The target is a protein from Thermaceae containing a family C39 cysteine peptidase domain, and the sequence used may cover just that domain. The site is a largely hydrophobic face of β-strands, bordered by loops and an arginine-bearing helix.

Target sequence: MKAYRVDLEGLADYFRRGGLPVIGHVTKPQLHFLVIAGIVDPPGDGPAQVLLADPSWGRRIVPIEALVTEKGFSGVILLALPRSAAQMGRVRANQEAELSWALSRLRRLEALGGRWP

Starting minibinder, 92 residues: SNEEIAKEIVKILIEALEEAAKELSKSKDGDPDAVEALNVAKKTLEELQNDPKFRKLLFELFELDDGSDFEVFIYFNGSRMVFRDEFNSSES

Here is the predicted structure of the unmutated complex.
């Protein structure tokens, strides 16, 4: 794969503006799709984190740069936006619950003295 | 029915990736590596379309139901490509 410029700042901005979960194409350890559910900012000066839902590996919280360095994110993102306000509301409520869980987990790791480069 | 909804959504996404790759390959500004990434993504999704773990993930994340109606967006490398299609369960 040629060195693409993957726009992680654009992805972060999307989520910080309230964007819904997206489906990202990744290449490591093998070609697959996973869900990028949203972004959380840990307490302190650590890098922004993303919540991933992987069909094979489950939920993972990783620094946003790890999409490229660890997962081999290709830059391809798929989004299917529901037109129904009711379905949109359910999707957003689920996203908010998942992000709240992720933030709570990051706060616990910080309290245990974990380092976040 | 949930299985059929997931299959149809994945089919629409596969068609969207195919169209995006075709349109990009016609562009004078099209990057061959971007076209390759879209084609690899399409093939990846074709292999996943029958994966029950992937289908479950889609249903749980997007709260899919019968009669859902969608706009489909494809992004690559920060560039936005919009492929709009309307999913209706009665058309599957």
């Amino acid at each position: 794969m040629k060195a693409y410029r993957v726009d992680l700042e654009g992805l972060a901005d999307y989520f910080r503006r309230g964007g819904l979960p997206v489906i990202g194409h990744v290449t490591k350890p093998q070609l697959h799709f996973l869900v990028i559910a949203g972004i959380v900012d840990p307490p302190g000066d650590g890098p922004a984190q993303v919540l991933l839902a992987d069909p094979s590996w489950g939920r993972r919280i990783v620094p946003i740069e790890a999409l490229v360095t660890e997962k081999g994110f290709s830059g391809v993102i798929l989004l299917a936006l529901p037109r129904s306000a009711a379905q949109m509301g359910r999707v957003r409520a689920n996203q908010e619950a998942e992000l709240s869980w992720a933030l709570s987990r990051l706060r616990r790791l910080e309290a245990l003295g974990g380092r976040w480069p | 029915s949930n299985e059929e909804i997931a299959k149809e959504i994945v089919k629409i996404l596969i068609e969207a990736l195919e169209e995006a790759a075709k349109e990009l390959s016609k562009s004078k500004d099209g990057d061959p590596d971007a076209v390759e990434a879209l084609n690899v993504a399409k093939k990846t999704l074709e292999e996943l379309q029958n994966d029950p773990k992937f289908r479950k993930l889609l249903f749980e994340l997007f709260e899919l139901d019968d009669g859902s109606d969608f706009e489909v967006f494809i992004y690559f490398n920060g560039s936005r490509m919009v492929f709009r299609d309307e999913f209706n369960s009665s058309e599957s």

The binder meets this site with three helices and a strand that pairs with the target's sheet. All complexes here are computer models, and the binding outcomes drawn from them are predictions, not measurements. Each mutant is built on and compared with the reference, the best design up to that point.

## Mutant 1: T44F and F62V

Binder T44, in helix 2, hydrogen-bonds to target H25 and sits against L31, H32 and F33. Binder F62, in helix 3, touches target I23 and makes a backbone hydrogen bond to Q87. Predicted affinity after these changes stands far below that of the starting design, which remains the reference. No reliable pose emerges. Phenylalanine may crowd H25 while forfeiting the hydroxyl, and valine may leave a gap.

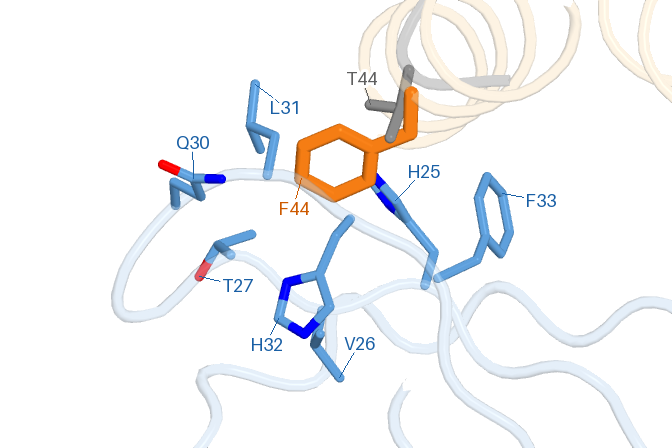
T44F overlaid on the reference pose near target H25, L31, H32 and F33, with the old side chain gray, the new one orange and target residues blue. Only one of the repeated predictions is pictured each time, with dashes for its possible hydrogen bonds; the description keeps to bonds found in a majority of the models.

## Mutant 2: L57M and F62A

Binder L57, in helix 3, lies against target V35, A53 and P55, while F62 covers target I23. Given both changes, the binder is expected to bind much worse. The model cannot place it with confidence. Loss of the ring at 62 is a plausible cause, though the flexible methionine may contribute.

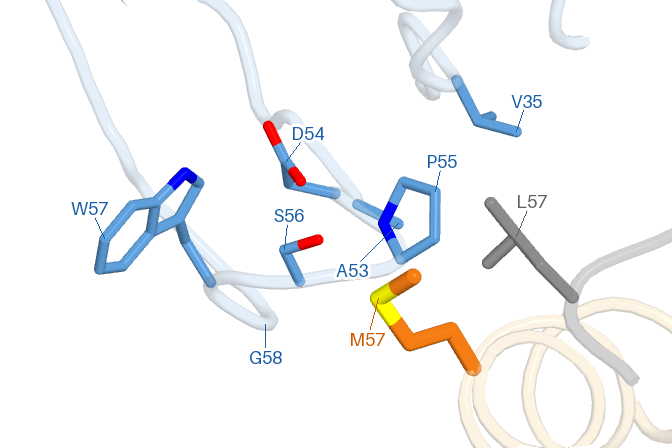
L57M overlaid on the reference pose near target V35, A53 and P55.

## Mutant 3: L13Q and L58Y

Binder L13, in helix 1, rests on target L78, and binder L58, in helix 3, on target I23. All told, this mutant is predicted to bind far more weakly. Its pose is uncertain. Both changes bring polar groups to hydrophobic contacts, and tyrosine may also be too large.

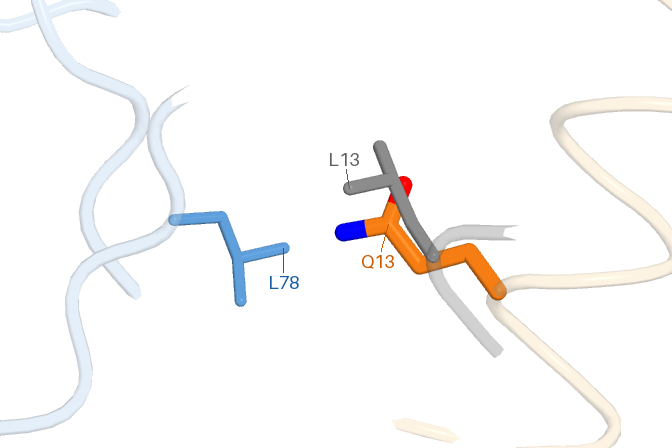
L13Q overlaid on the reference pose beside target L78.

## Mutant 4: L38N and E71F

Binder L38, in helix 2, contacts target V76. Binder E71, in the strand, pairs its backbone with target L81 and leans on R83. Predicted binding goes down sharply, with no dependable pose. Asparagine probably covers valine poorly, and phenylalanine removes a negative charge beside an arginine.

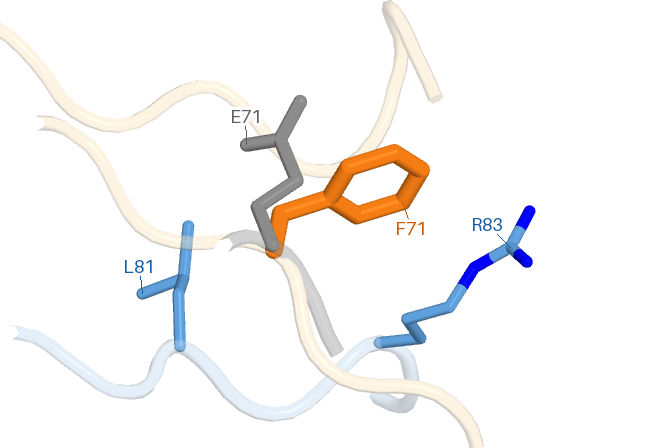
E71F beside target L81 and R83.

## Mutant 5: L17M and L38N

Binder L17, in helix 1, touches target L78, and binder L38 touches target V76. With these changes introduced, computed affinity falls steeply. Again no convincing complex forms. The shared L38N suggests that position 38 prefers a hydrophobic residue, although it is never tested alone.

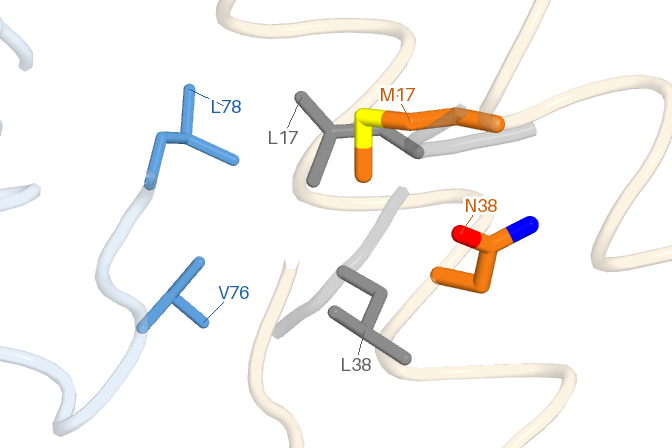
L17M and L38N with target V76 and L78.

## Mutant 6: L61N and G78F

Binder L61, in helix 3, contacts target P21 and V35. Binder G78, in the loop after the strand, only grazes target D7. Predicted affinity lies far below the reference's, and the pose is unresolved. The loop may need glycine's flexibility or lack room for a ring, but the effects of the two changes cannot be separated.

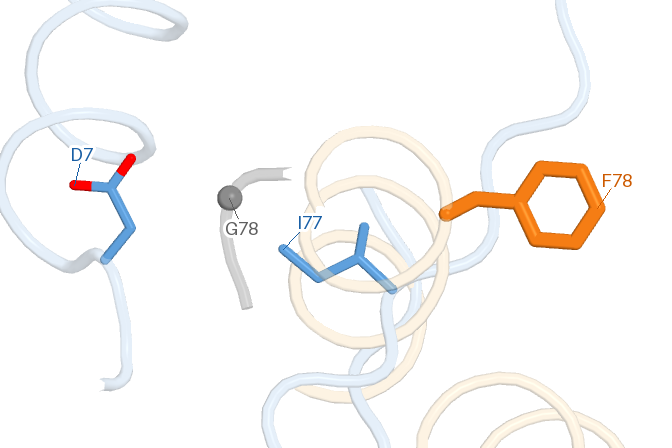
G78F overlaid on the reference pose near target D7 and I77.

## Mutant 7: Y75L and F76V

In the binder's strand, Y75 pairs its backbone with target I77 and rests on its side chain, while F76 contacts target V76. With these changes the binder is predicted to bind better, and this mutant becomes the reference.

Binder L75 keeps both interactions, whereas the new valine only brushes target Y4, G75 and V76. Binder L61 gains target I23, and binder L57 loses target A53. Smaller side chains may let the binder settle more comfortably, though the contacts offer no clear explanation.

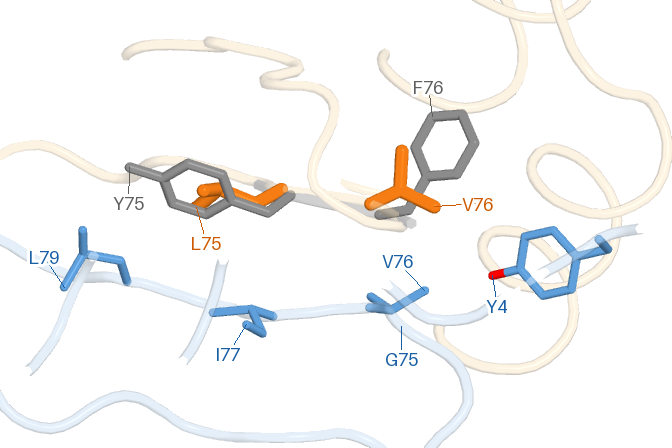
Y75L and F76V near target Y4, G75, V76 and I77.

## Mutant 8: E63Q and D69E

Both positions lie in the binder loop after helix 3. E63 touches target R90 and V91, and D69 forms a backbone hydrogen bond and a salt bridge with target R83. Overall, the mutant is predicted to bind about as well as the reference, which stays.

Q63 keeps its neighbors and adds a backbone hydrogen bond to R90. E69 keeps its backbone bond but loses the salt bridge. Gain and loss may cancel, or neither may matter much.

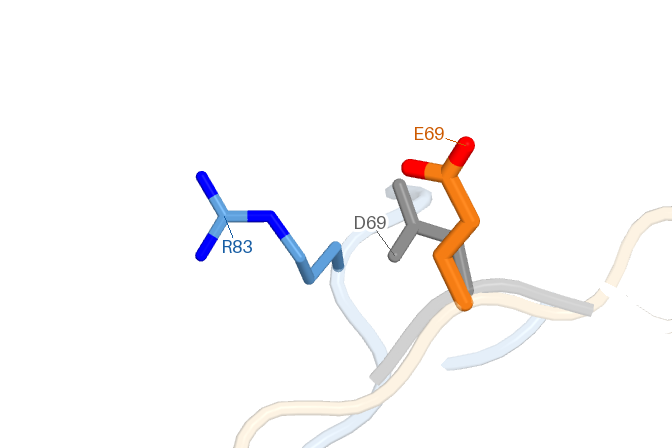
D69E beside target R83.

## Mutant 9: L58H and F62Y

Binder L58 now makes only marginal contact with target I23, while binder F62 touches target I23 and A80 and bonds to Q87 through its backbone. Modeled binding drops greatly, leaving no trustworthy pose. Tyrosine preserves the ring, so the cost may come from burying its hydroxyl or the polar histidine.

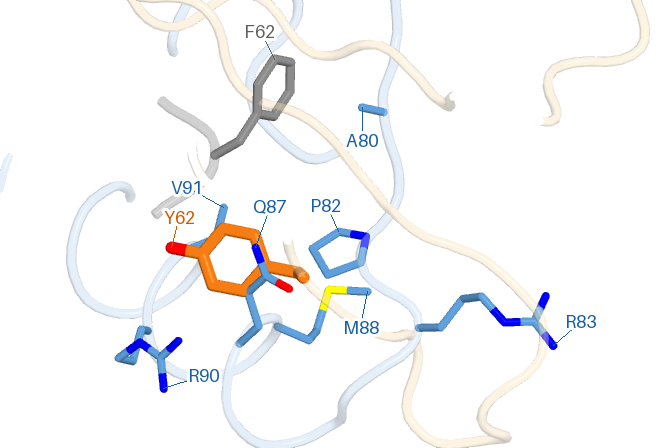
F62Y overlaid on the reference pose near target A80, P82, Q87 and V91.

## Mutant 10: F62N and F73M

Binder F62 covers target I23 and A80. Binder F73, in the strand, pairs with the backbone of target L79 and lies on L79 and L81. With both replaced, predicted affinity falls a long way. The model finds no firm placement, perhaps because two hydrophobic patches lose their aromatic cover together.

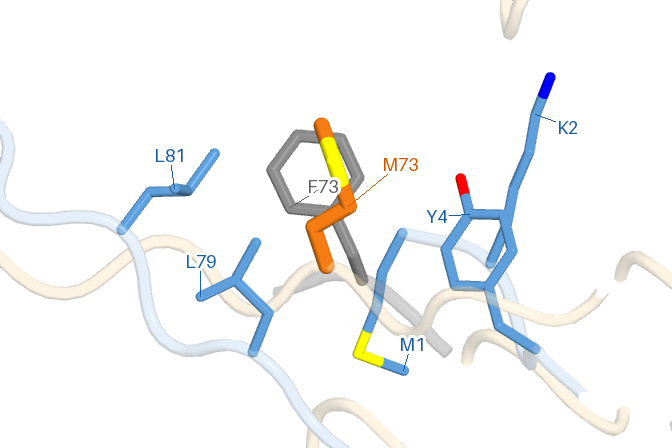
F73M near target Y4, L79 and L81.

## Mutant 11: F54D and L61V

In binder helix 3, F54 contacts target F33, and L61 contacts target P21, I23 and V35. Expected affinity ranks far below the reference's, without a credible pose. Aspartate trades an aromatic contact for a charge that is probably costly to bury, and valine may suit the helix poorly.

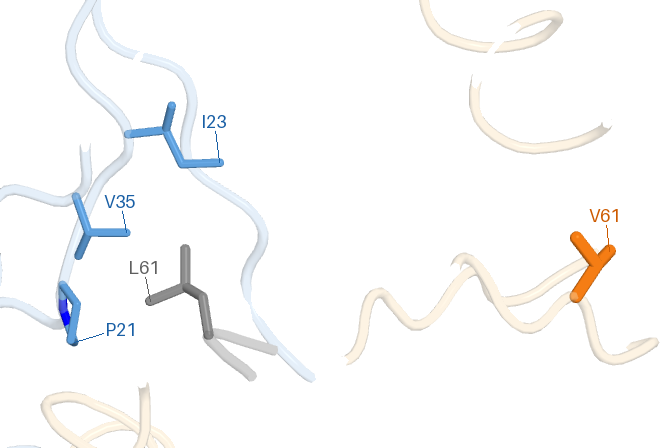
L61V overlaid on the reference pose near target P21, I23 and V35.

## Mutant 12: L45Y and L61I

Binder L45, in helix 2, touches target F33, and binder L61 spans target P21, I23 and V35. Carrying these changes, the binder is expected to bind much worse.

Y45 keeps F33 and reaches target L78, while I61 loses I23. Binder K53 also leaves target P55, binder F62 leaves target A80, and binder E86 loses a salt bridge to target R83. Despite some new contacts elsewhere, the bulky tyrosine or β-branched isoleucine may disturb the seating of the helices.

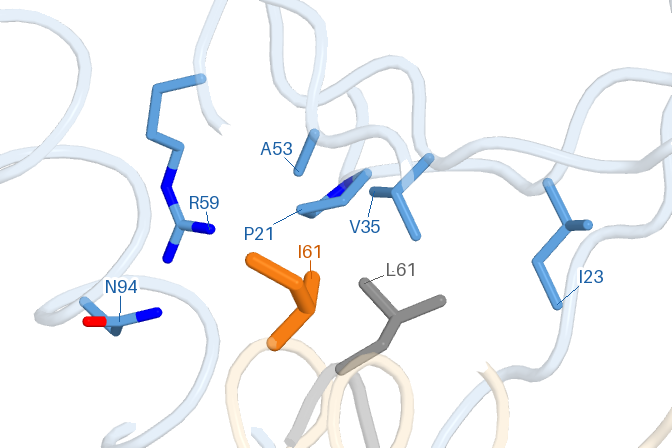
L61I near target P21, I23 and V35.

## Mutant 13: A34I and V40H

In binder helix 2, A34 has no lasting target contact, and V40 sits against target H25 and L31. Taken together, the changes are predicted to weaken binding greatly.

I34 likewise finds no steady partner, and H40 loses L31 and scarcely reaches H25. Histidine may fit this spot less well than compact valine, although isoleucine could strain the binder's own fold.

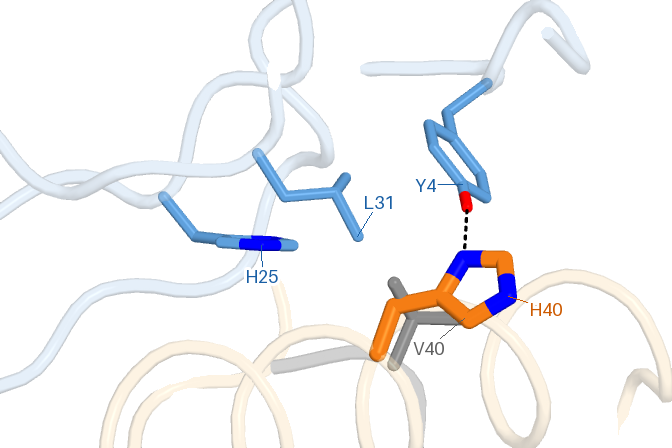
V40H near target Y4, H25 and L31.

## Mutant 14: L38K and L48E

In helix 2, binder L38 contacts target V76, and binder L48 contacts target H32 and F33. Predicted binding goes down, and the reference stays.

K38 hardly meets V76, while E48 keeps H32 and hydrogen-bonds to the F33 backbone. The pose shifts, with binder L13 and L17 leaving target L78 and helix 1 reaching target L20, A85 and M88. Placing charges on a hydrophobic face may drive this movement.

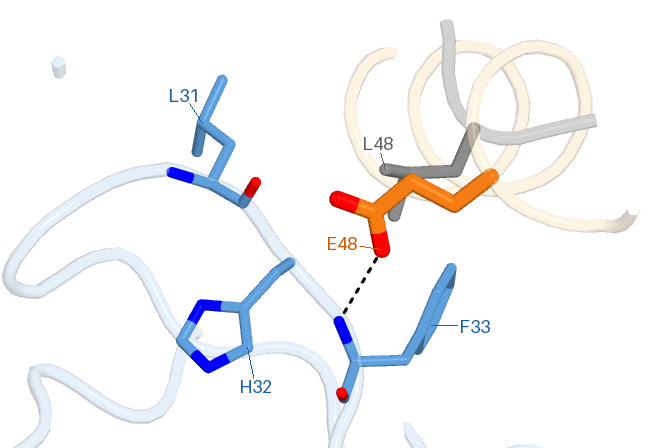
L48E near target L31, H32 and F33.

## Mutant 15: T44L and F70A

Binder T44 hydrogen-bonds to target H25 amid L31, H32 and F33, and binder F70, at the start of the strand, rests on target A80. With these changes, computed affinity falls heavily and no pose is well defined. As with T44F, a larger nonpolar residue displaces a hydrogen-bonding one, though losing the ring at 70 could matter as much.

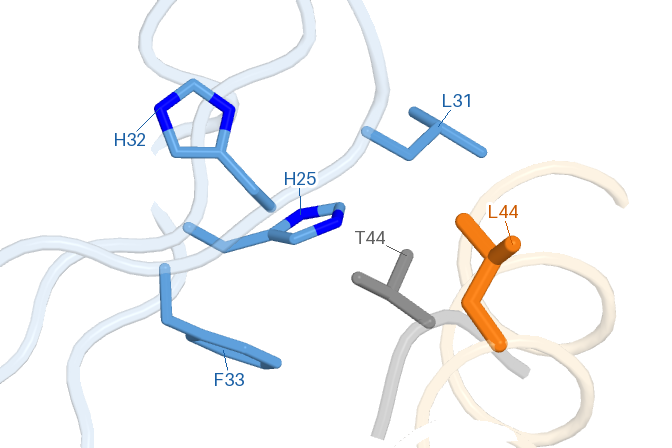
T44L overlaid on the reference pose near target H25, L31, H32 and F33.

## Mutant 16: F54M and N77Y

Binder F54 touches target F33, and binder N77, just past the strand, pairs its backbone with target G75. Predicted affinity stands well below the reference's, and the binder's position is uncertain. Methionine may replace the aromatic contact poorly, or tyrosine may distort the loop.

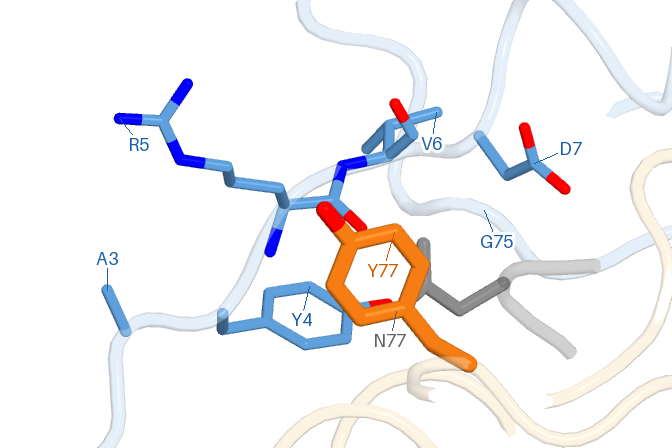
N77Y overlaid on the reference pose near target Y4, R5, D7 and G75.

## Mutant 17: L57I and E63K

Binder L57 now contacts target I23, L34, V35 and P55, and binder E63 touches target R90 and V91. Given these changes, the binder is predicted to bind better, so both carry forward into a new reference.

I57 keeps I23 and P55 and trades the others for target F33. K63 reaches target N94 and makes a backbone hydrogen bond to Q87. Binder K53 and K56 gain hydrogen bonds to target S56 and the P55 backbone, respectively, while binder F54 takes over target L78 from L13 and L17. Charge attraction is an unlikely cause with lysine near R90, so the benefit may come from reseating helix 3.

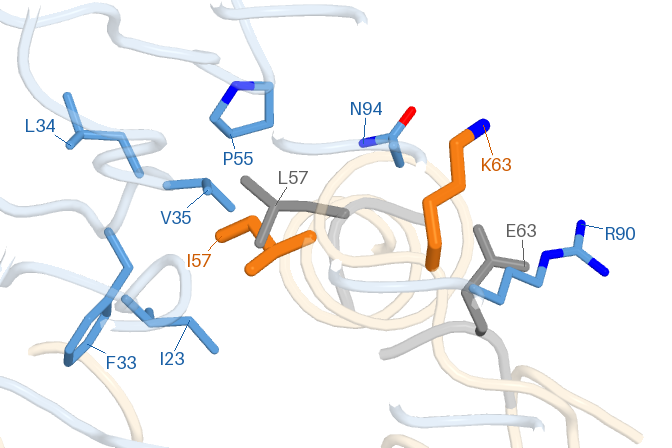
L57I and E63K near target I23, F33, P55, R90 and N94.

## Mutant 18: L48Q and L61N

In this reference, binder L48 only skims target F33, and binder L61 lies on target A53 and P55. All told, the mutant is predicted to bind more strongly, and it becomes the reference.

Q48 contacts target H32 and F33 and hydrogen-bonds to the F33 backbone, while N61 touches target V35. Binder L13 and L17 regain target L78 and binder D33 bonds to target Y4, though the new bonds from K53 and K56 disappear. Glutamine may help by satisfying a backbone group without the charge of L48E. L61N also appears in mutant 6, so that loss may reflect G78F or the different background.

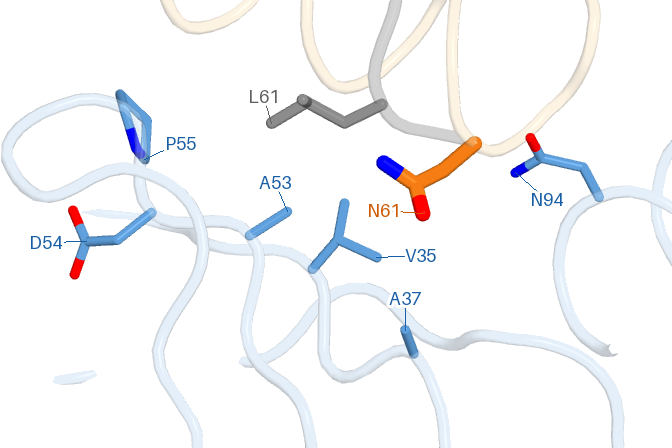
L61N near target V35, A53 and P55.

## Mutant 19: D33E and A41S

In helix 2, binder D33 forms a salt bridge with target K2 and a backbone hydrogen bond to Y4. Binder A41 nestles against target H25, F33 and V76. Predicted binding stays about level, and the reference is kept.

E33 still touches K2 but loses both polar interactions, and S41 keeps alanine's neighbors. This suggests that the bonds at 33 are dispensable and that 41 accepts another small residue.

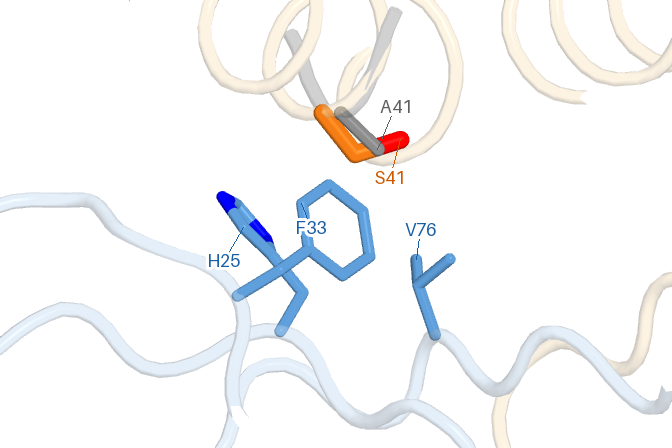
A41S near target H25, F33 and V76.

## The final design

The best design is mutant 18, carrying L48Q, L57I, L61N, E63K, Y75L and F76V. It is predicted to bind far better than the starting design, with a confidently modeled interface.

Final sequence: SNEEIAKEIVKILIEALEEAAKELSKSKDGDPDAVEALNVAKKTLEEQQNDPKFRKILFENFKLDDGSDFEVFILVNGSRMVFRDEFNSSES

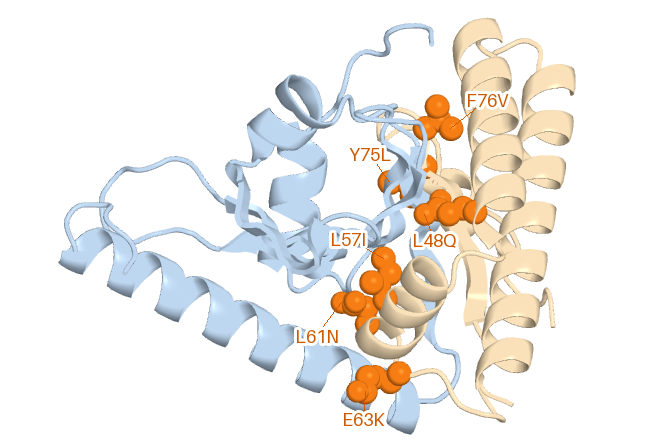
The whole final complex, with the target pale blue, the binder pale orange and the side chains that differ from the start as orange spheres.

## What the predictions favor

Because changes come in pairs, preferences at individual positions are inferences. The predictions favor hydrophobic cover for the target's sheet: binder L13 and L17 on target L78, L38 on V76, L45 and F54 on F33, I57 on V35 and P55, and L58 and F62 on I23. Along the paired strand, they favor aromatic residues at binder 70 and 73 and smaller aliphatic ones at 75 and 76, with backbone bonds to target G75, I77, L79 and L81 intact.

Near target H25, they favor compact residues at binder 40 and 41 and a hydrogen-bonding threonine at 44. Glutamine at 48 suits the target F33 backbone, asparagine is accommodated at 61, and binder 33, 63 and 69 accept other polar residues.

The changes to avoid are those recurring in mutants with weaker predicted binding: replacing F54 or F62, placing polar residues at 38 or 58, and enlarging T44. Bulky additions at binder 45, 77 and 78 also warrant caution.